# Mutations in a nanobody directed at a DUF5655 domain-containing protein

The target was a DUF5655 domain-containing protein from Nitrososphaerota.

Target sequence: MNRSYDDFMKEANPKVQPLMDSLRKFCFSLGSNVIEDVRMHRVVFCKSFAFRWFVDVEPQNDSVLLKIQKNRKETQTVQLGLDQDLDKTQALIREAYSSIH

Starting nanobody, numbered sequentially like the target: EVQLQASGGGFVQPGGSLRLSCAASGATTSNYVMGWFRQAPGKEREFVSAIISGVRDTHYYADSVKGRFTISRDNSKNTVYLQMNSLRAEDTATYYCAWLDRDSDDPGFRYWGQGTQVTVSS

Here is the predicted structure of the unmutated complex.
């Protein structure tokens, strides 16, 4: 079943909801060609013309685990705490988004 | 290992219709994305349409085909169709189907079919 983001978040710890929402809003701000794919344990954001994800976002108990595309074969892993500044992480996500042509 | 067989291509005049099929074999999951891409000679491969399997499937279309093409699958969950209506000369290409396991870490489509030729000409 393809869940909505809201339904997916009902199973996650409420503490991570603001961070998940902020990351989601940022990903959609990158372009009108961004697609959200809610999977079993994570939310994936894809660039529609290639149908290729640039960031994988997994809520954990009191953090969010991100896998951000570094190149065609590698990702980099970032674990975000609930109050962590997002500037560096957002820059990495934007770079990953821009690298998919 | 997933193997994909695309079929249903042919010659058609502008304004006509074709229905493409893509059958997947060797798949061990019902949790997948299947997509259609196309490539005309001398051009890069481009996205056409995709379907994400589920109780209610999610459908995506490139802007150039919205309203003319419809992606669907049957209840077997391993065969998808692309109904192409109001075909134009610009739709002439080799059409490739592709398959992605949603439970995998692959960032994009991993398995690709051999393609089926669609030619729109009078």
């Amino acid at each position: 079943m393809n869940r909505s983001y809201d339904d997916f978040m009902k199973e996650a710890n409420p503490k991570v909801q603001p961070l998940m929402d902020s990351l989601r809003k940022f990903c959609f701000s990158l372009g009108s060609n961004v697609i959200e794919d809610v999977r079993m344990h994570r939310v994936v954001f894809c660039k529609s013309f290639a149908f290729r994800w640039f960031v994988d976002v997994e809520p954990q108990n009191d953090s969010v685990l991100l896998k951000i595309q570094k190149n065609r074969k590698e990702t980099q892993t970032v674990q975000l705490g609930l109050d962590q500044d997002l500037d560096k992480t957002q820059a990495l996500i934007r770079e990953a988004y821009s690298s998919i042509h | 290992e997933v193997q994909l067989q695309a079929s249903g291509g042919g010659f058609v005049q502008p304004g006509g219709s074709l229905r493409l099929s893509c059958a997947a074999s060797g798949a061990t999951t019902s949790n997948y994305v299947m997509g259609w891409f196309r490539q005309a000679p001398g051009k890069e491969r481009e996205f056409v349409s995709a379907i994400i399997s589920g109780v209610r499937d999610t459908h995506y279309y490139a802007d150039s085909v919205k309203g003319r093409f419809t992606i669907s699958r049957d209840n077997s969950k391993n065969t998808v169709y692309l109904q192409m209506n109001s075909l134009r000369a610009e739709d002439t290409a080799t059409y490739y189907c592709a398959w992605l396991d949603r439970d995998s870490d692959d960032p994009g489509f991993r398995y690709w079919g051999q393609g089926t030729q669609v030619t729109v000409s009078s």

All structures and binding outcomes described here were computed, not measured.

## R to G at position 56 and G to D at position 108

Relative to the starting design, R to G at position 56 with G to D at position 108 strengthened the predicted interaction. In CDR2, position 56 lost its backbone hydrogen bond to target N2. In CDR3, where glycine had only grazed target F51, D108 lay against target W53 and hydrogen-bonded to it, while binder P107 lost its backbone bond to that tryptophan. Binder E44, L100 and D105 gained contacts with target R72, R39 and K67, respectively. Neither mutation could be credited alone, and both entered the running best.

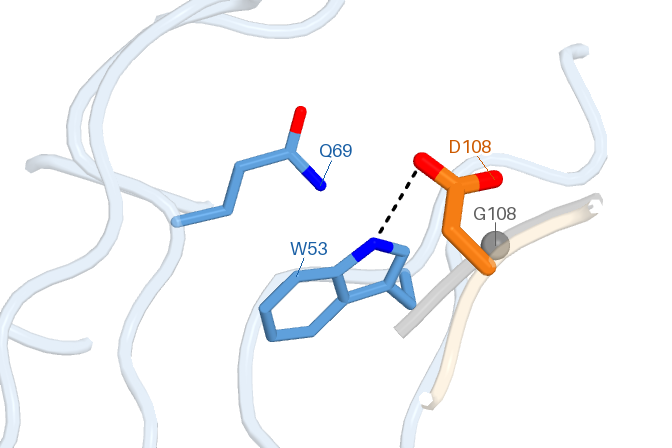
G to D at position 108 near target W53 and Q69, with the old binder overlaid on the new pose (old side chain gray, new orange, target residues blue). Dashes in these pictures mark polar contacts in a single prediction; the text follows the consensus of the predictions, so the two can differ.

## L to T at position 100

The complex bearing L to T at position 100 was predicted to be far looser than with the running best. This CDR3 leucine had rested against target R39, whereas threonine made no lasting contact. Links to target R72 and K67 also disappeared, and new backbone hydrogen bonds elsewhere did not compensate. The shorter, polar side chain may have supported the loop less well.

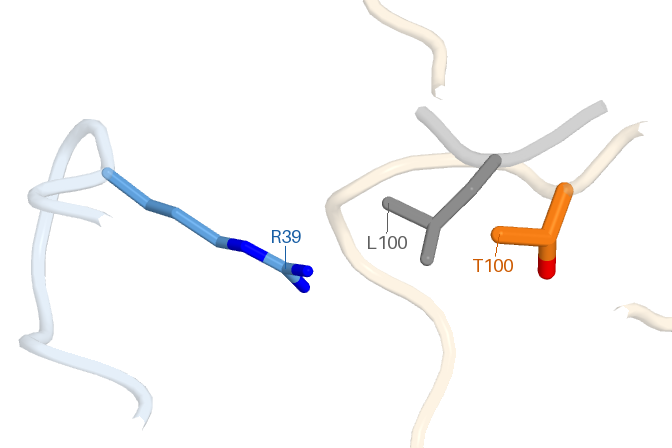
L to T at position 100, beside target R39.

## S to D at position 104

The predicted consequence of S to D at position 104 was weakened binding. Both residues bonded to target R42 through the CDR3 backbone, so the added charge brought no salt bridge. Binder L100 lost contact with target R39, but the contacts offered no clear explanation.

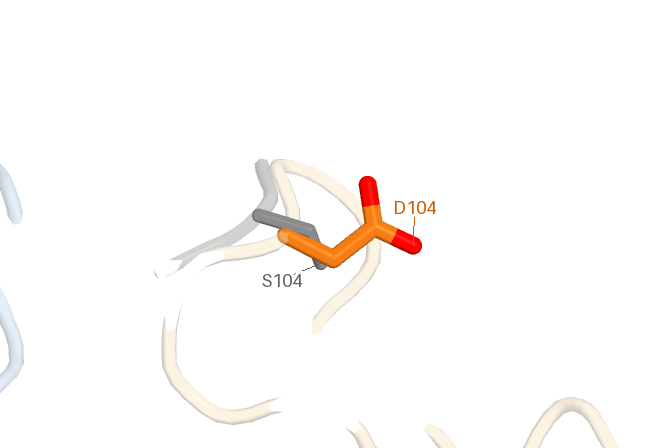
S to D at position 104, with no target residue close enough to be drawn.

## I to V at position 52 and L to F at position 100

When I to V at position 52 and L to F at position 100 were introduced, modelled binding weakened. The smaller valine in CDR2 retained little of isoleucine's contact with target F51, and F100 met that ring instead of target R39. Binder D108 replaced E44 as the partner of target R72, and backbone bonds to target K67 and R39 were lost. Either mutation could have been responsible.

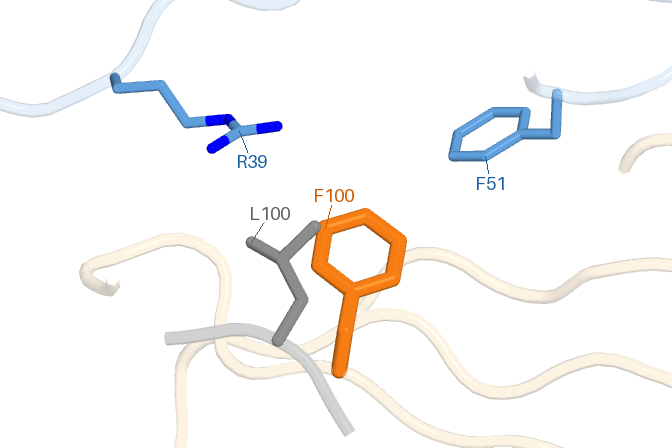
L to F at position 100, with target R39 and F51.

## V to T at position 55

For the binder carrying V to T at position 55, predicted association was on par with the running best. Both similarly sized CDR2 residues merely brushed target N2, suggesting that polarity mattered little there. Valine was retained.

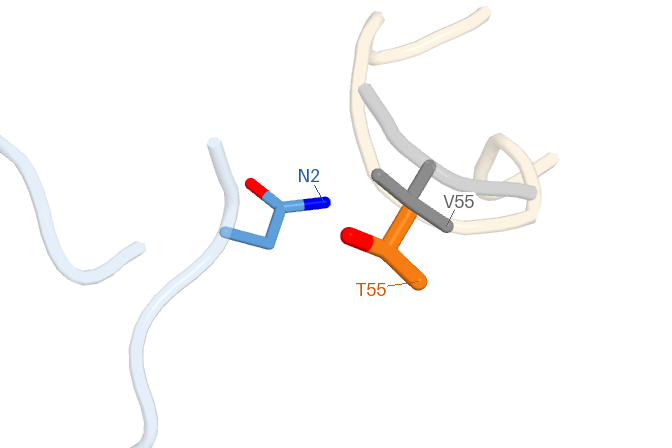
V to T at position 55, near target N2.

## S to R at position 104 and P to R at position 107

Carrying S to R at position 104 and P to R at position 107, the binder was predicted to bind worse than the running best. R104 lost the backbone bond to target R42. Proline had bonded through its backbone to target R39 and nestled against target V44, W53 and D56. R107 formed a salt bridge with target D56 but lay near the positively charged target R42 and K67. Repulsion may have outweighed the new bridge, although the mutations were not separated.

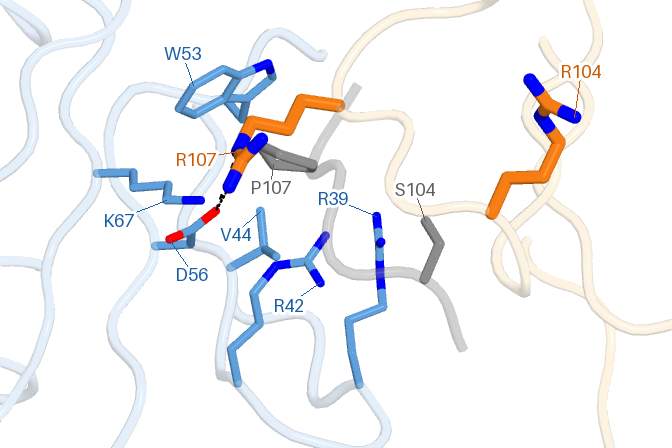
P to R at position 107 and S to R at position 104, with target R39, R42, V44, W53, D56 and K67.

## A to N at position 50

Relative to the running best, A to N at position 50 made the predicted interaction neither stronger nor weaker. The CDR2 alanine had touched target F51, while asparagine hydrogen-bonded to the backbone of target F49. Framework F47 and Y60 lost contact with target F51, and Y60 shifted from target I35 to F49. The polar gain apparently balanced the nonpolar losses, and alanine stayed.

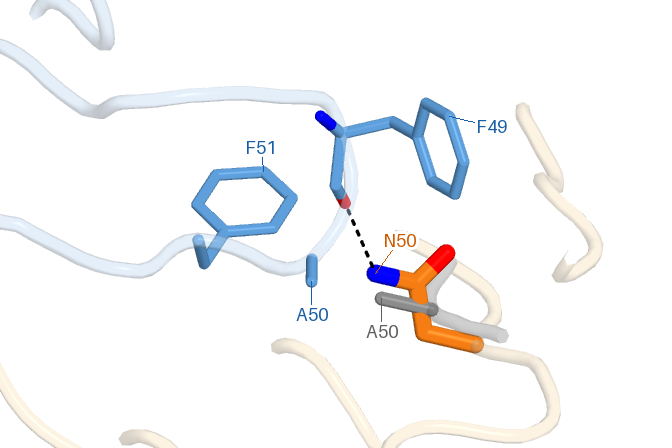
A to N at position 50, with target F49, A50 and F51.

## P to D at position 107

The complex bearing P to D at position 107 was predicted to be tighter than with the running best. Aspartate kept proline's backbone bond to target R39 and its contacts with target V44 and D56, and added a salt bridge to target R42. Neighbouring binder D106 gained backbone bonds to both arginines.

These gains evidently outweighed the like charge of target D56 and the lost contacts of binder E44, L100 and D105. Together with the earlier arginine candidate, this suggested that negative charge suited the site. The mutation was carried forward.

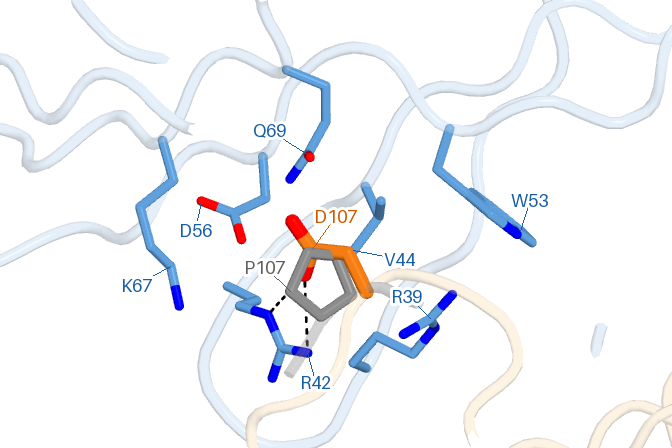
P to D at position 107, with target R39, R42, V44, W53, D56, K67 and Q69.

## S to V at position 53

The predicted consequence of S to V at position 53 was strengthened binding. Serine had grazed target N2, and valine had no consistent partner, but adjacent binder I52 gained contact with target F51. The benefit was therefore probably indirect, perhaps through the β-branched valine shaping CDR2. This candidate became the running best.

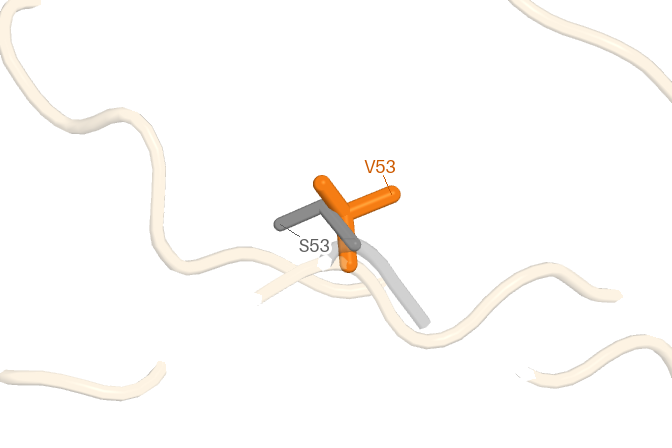
S to V at position 53, with no target residue close enough to be drawn.

## R to F at position 102

When R to F at position 102 was introduced, predicted binding weakened greatly, and the binder could not be placed reliably. The CDR3 arginine had formed a salt bridge with target D37, hydrogen-bonded to the backbone of target V38 and lain along target R39 despite their like charges. Phenylalanine offered bulk without charge or side-chain hydrogen-bond donors, which probably explained the loss.

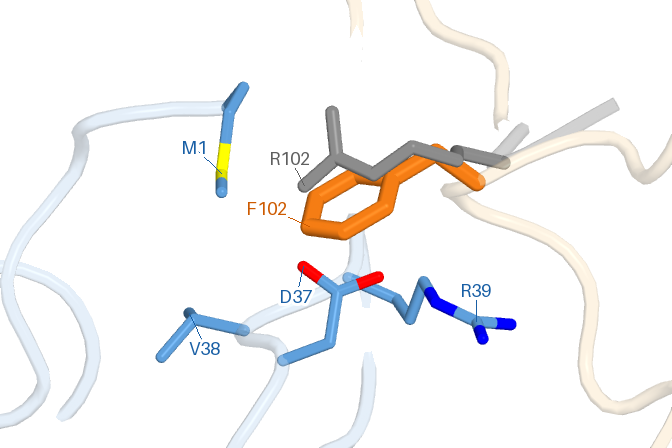
R to F at position 102, overlaid on the earlier design's pose, with target M1, D37, V38 and R39.

## V to I at position 55

For the binder carrying V to I at position 55, modelled association matched the running best. Valine had only skimmed target M1 and N2, and isoleucine fitted more closely against N2. As with threonine, this peripheral contact seemed unimportant, and the mutation was not kept.

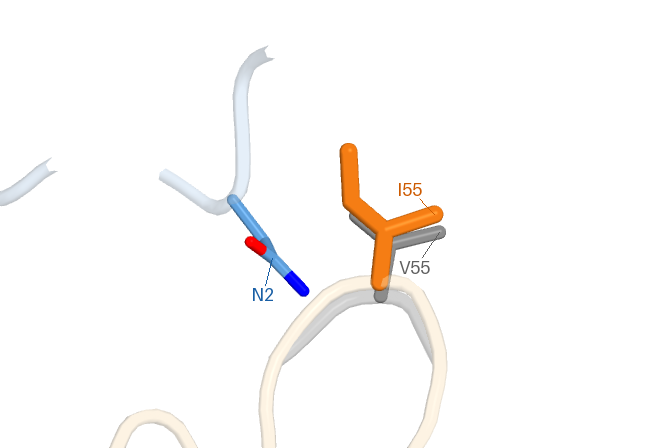
V to I at position 55, beside target N2.

## I to D at position 52 and R to S at position 102

Carrying I to D at position 52 and R to S at position 102, the binder was predicted to bind far worse, and no dependable arrangement emerged. Binder I52 had rested against target D37 and F51, where a carboxylate would plausibly be unwelcome, and serine lacked the charge with which R102 had engaged target D37. This candidate could not distinguish the two effects.

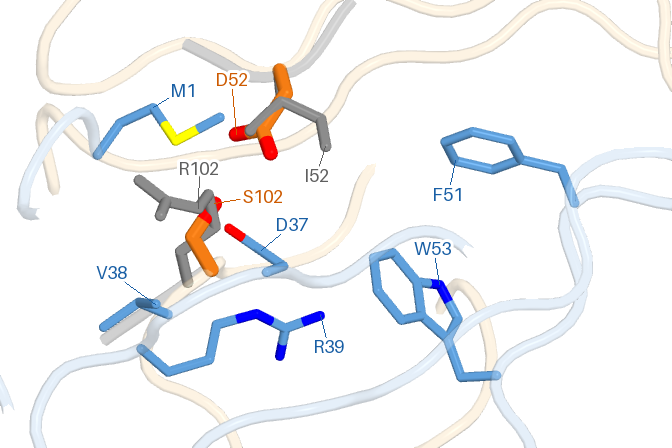
R to S at position 102 and I to D at position 52, overlaid on the earlier design's pose, with target M1, D37, V38, R39, F51 and W53.

## N to W at position 31

Relative to the running best, N to W at position 31 left the predicted interaction about the same. The CDR1 asparagine had brushed target M1, and the much larger tryptophan only brushed target N2. Binder L100 gained contact with target W53 without evident benefit, and asparagine was retained.

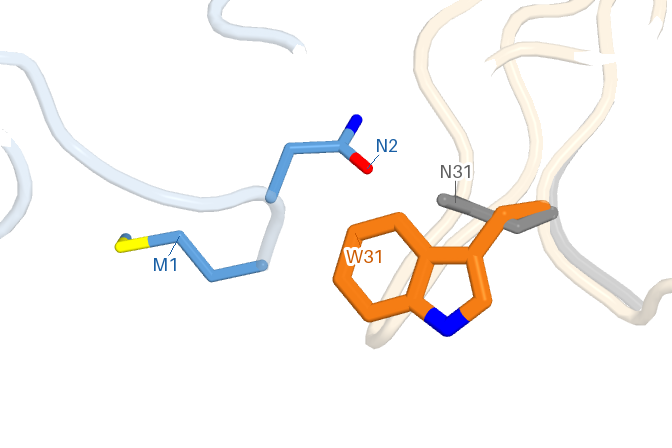
N to W at position 31, near target M1 and N2.

## R to S at position 102

The complex bearing R to S at position 102 alone was predicted to be far looser than with the running best. Serine made only glancing contact with target R39 and M40, losing arginine's bonds to target D37 and V38. Binder D107 also lost its hold on target R39 and V44. This mutation thus sufficed for a large loss without any change at position 52.

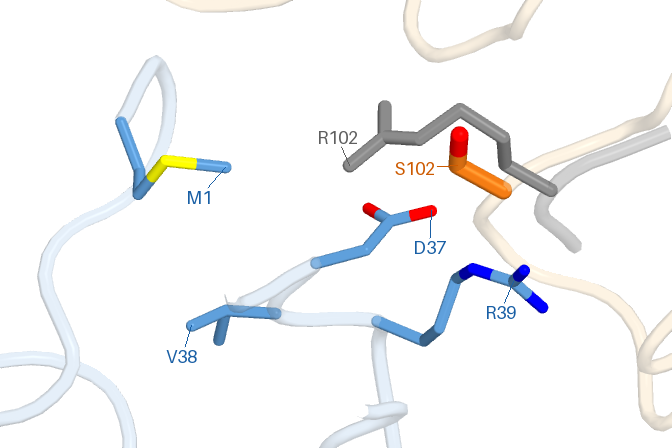
R to S at position 102, with target M1, D37, V38 and R39.

## L to G at position 100

The predicted consequence of L to G at position 100 was greatly weakened binding, with the binder's placement uncertain. Leucine had by now made only slight contact with target R39 and W53, too little to explain the result. Considered alongside the threonine and phenylalanine candidates, this suggested that its size and shape helped organize CDR3.

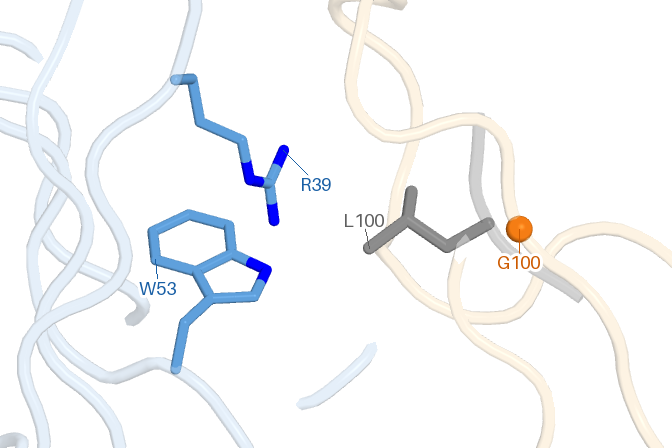
L to G at position 100, with target R39 and W53.

## D to Y at position 108

When D to Y at position 108 was introduced, predicted binding stayed about the same. Tyrosine touched target W53 more lightly than aspartate had, while binder L100 settled against that ring. Binder D107 gained a hydrogen bond to target Q69, but CDR3 contacts with target R39, M40 and R42 were lost. The changes apparently cancelled, and aspartate remained.

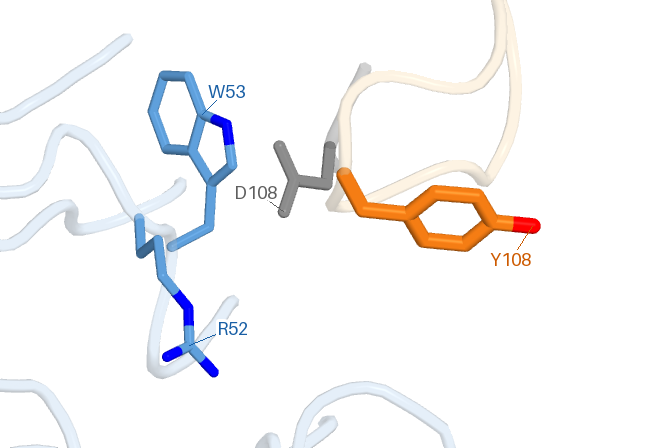
D to Y at position 108, with target R52 and W53.

## The resulting design

The best design overall combined S to V at position 53, R to G at position 56, P to D at position 107 and G to D at position 108. It was predicted to bind far better than the starting nanobody, with a confidently modelled interface.

Final sequence: EVQLQASGGGFVQPGGSLRLSCAASGATTSNYVMGWFRQAPGKEREFVSAIIVGVGDTHYYADSVKGRFTISRDNSKNTVYLQMNSLRAEDTATYYCAWLDRDSDDDDFRYWGQGTQVTVSS

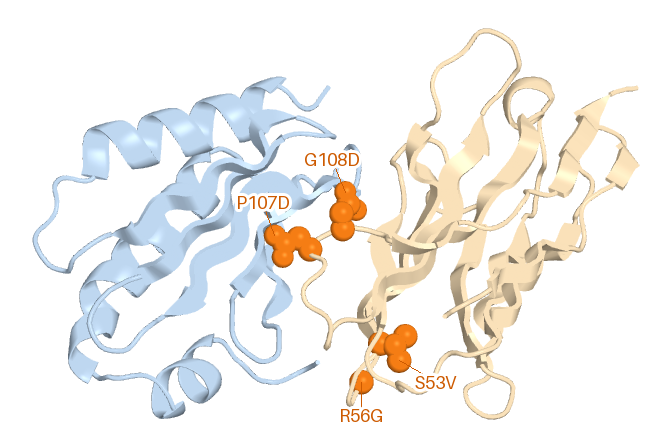
The whole final complex, with the target pale blue, the binder pale orange and side chains differing from the start as orange spheres.

## What the predictions favored

The predictions favored a largely nonpolar cradle for target F51, formed by binder V33, F47, A50, I52, Y60 and F109. Beside it, they favored arginine at position 102, with the reach and charge to engage target D37 and the V38 backbone. Binder residues 104 to 107 held target R39 and R42 mainly through backbone hydrogen bonds, with aspartate preferred at 107 for its salt bridge. Leucine at 100 and valine at 53 appeared to help indirectly.

Positions 31, 50, 55 and 108 tolerated the alternatives tried on the running best. The predictions argued against replacing binder R102 or L100, and against aspartate at 104. More tentatively, since these occurred only in paired mutations, they disfavored a smaller or acidic residue at 52 and arginines at 104 and 107, beside the target's own positive charges.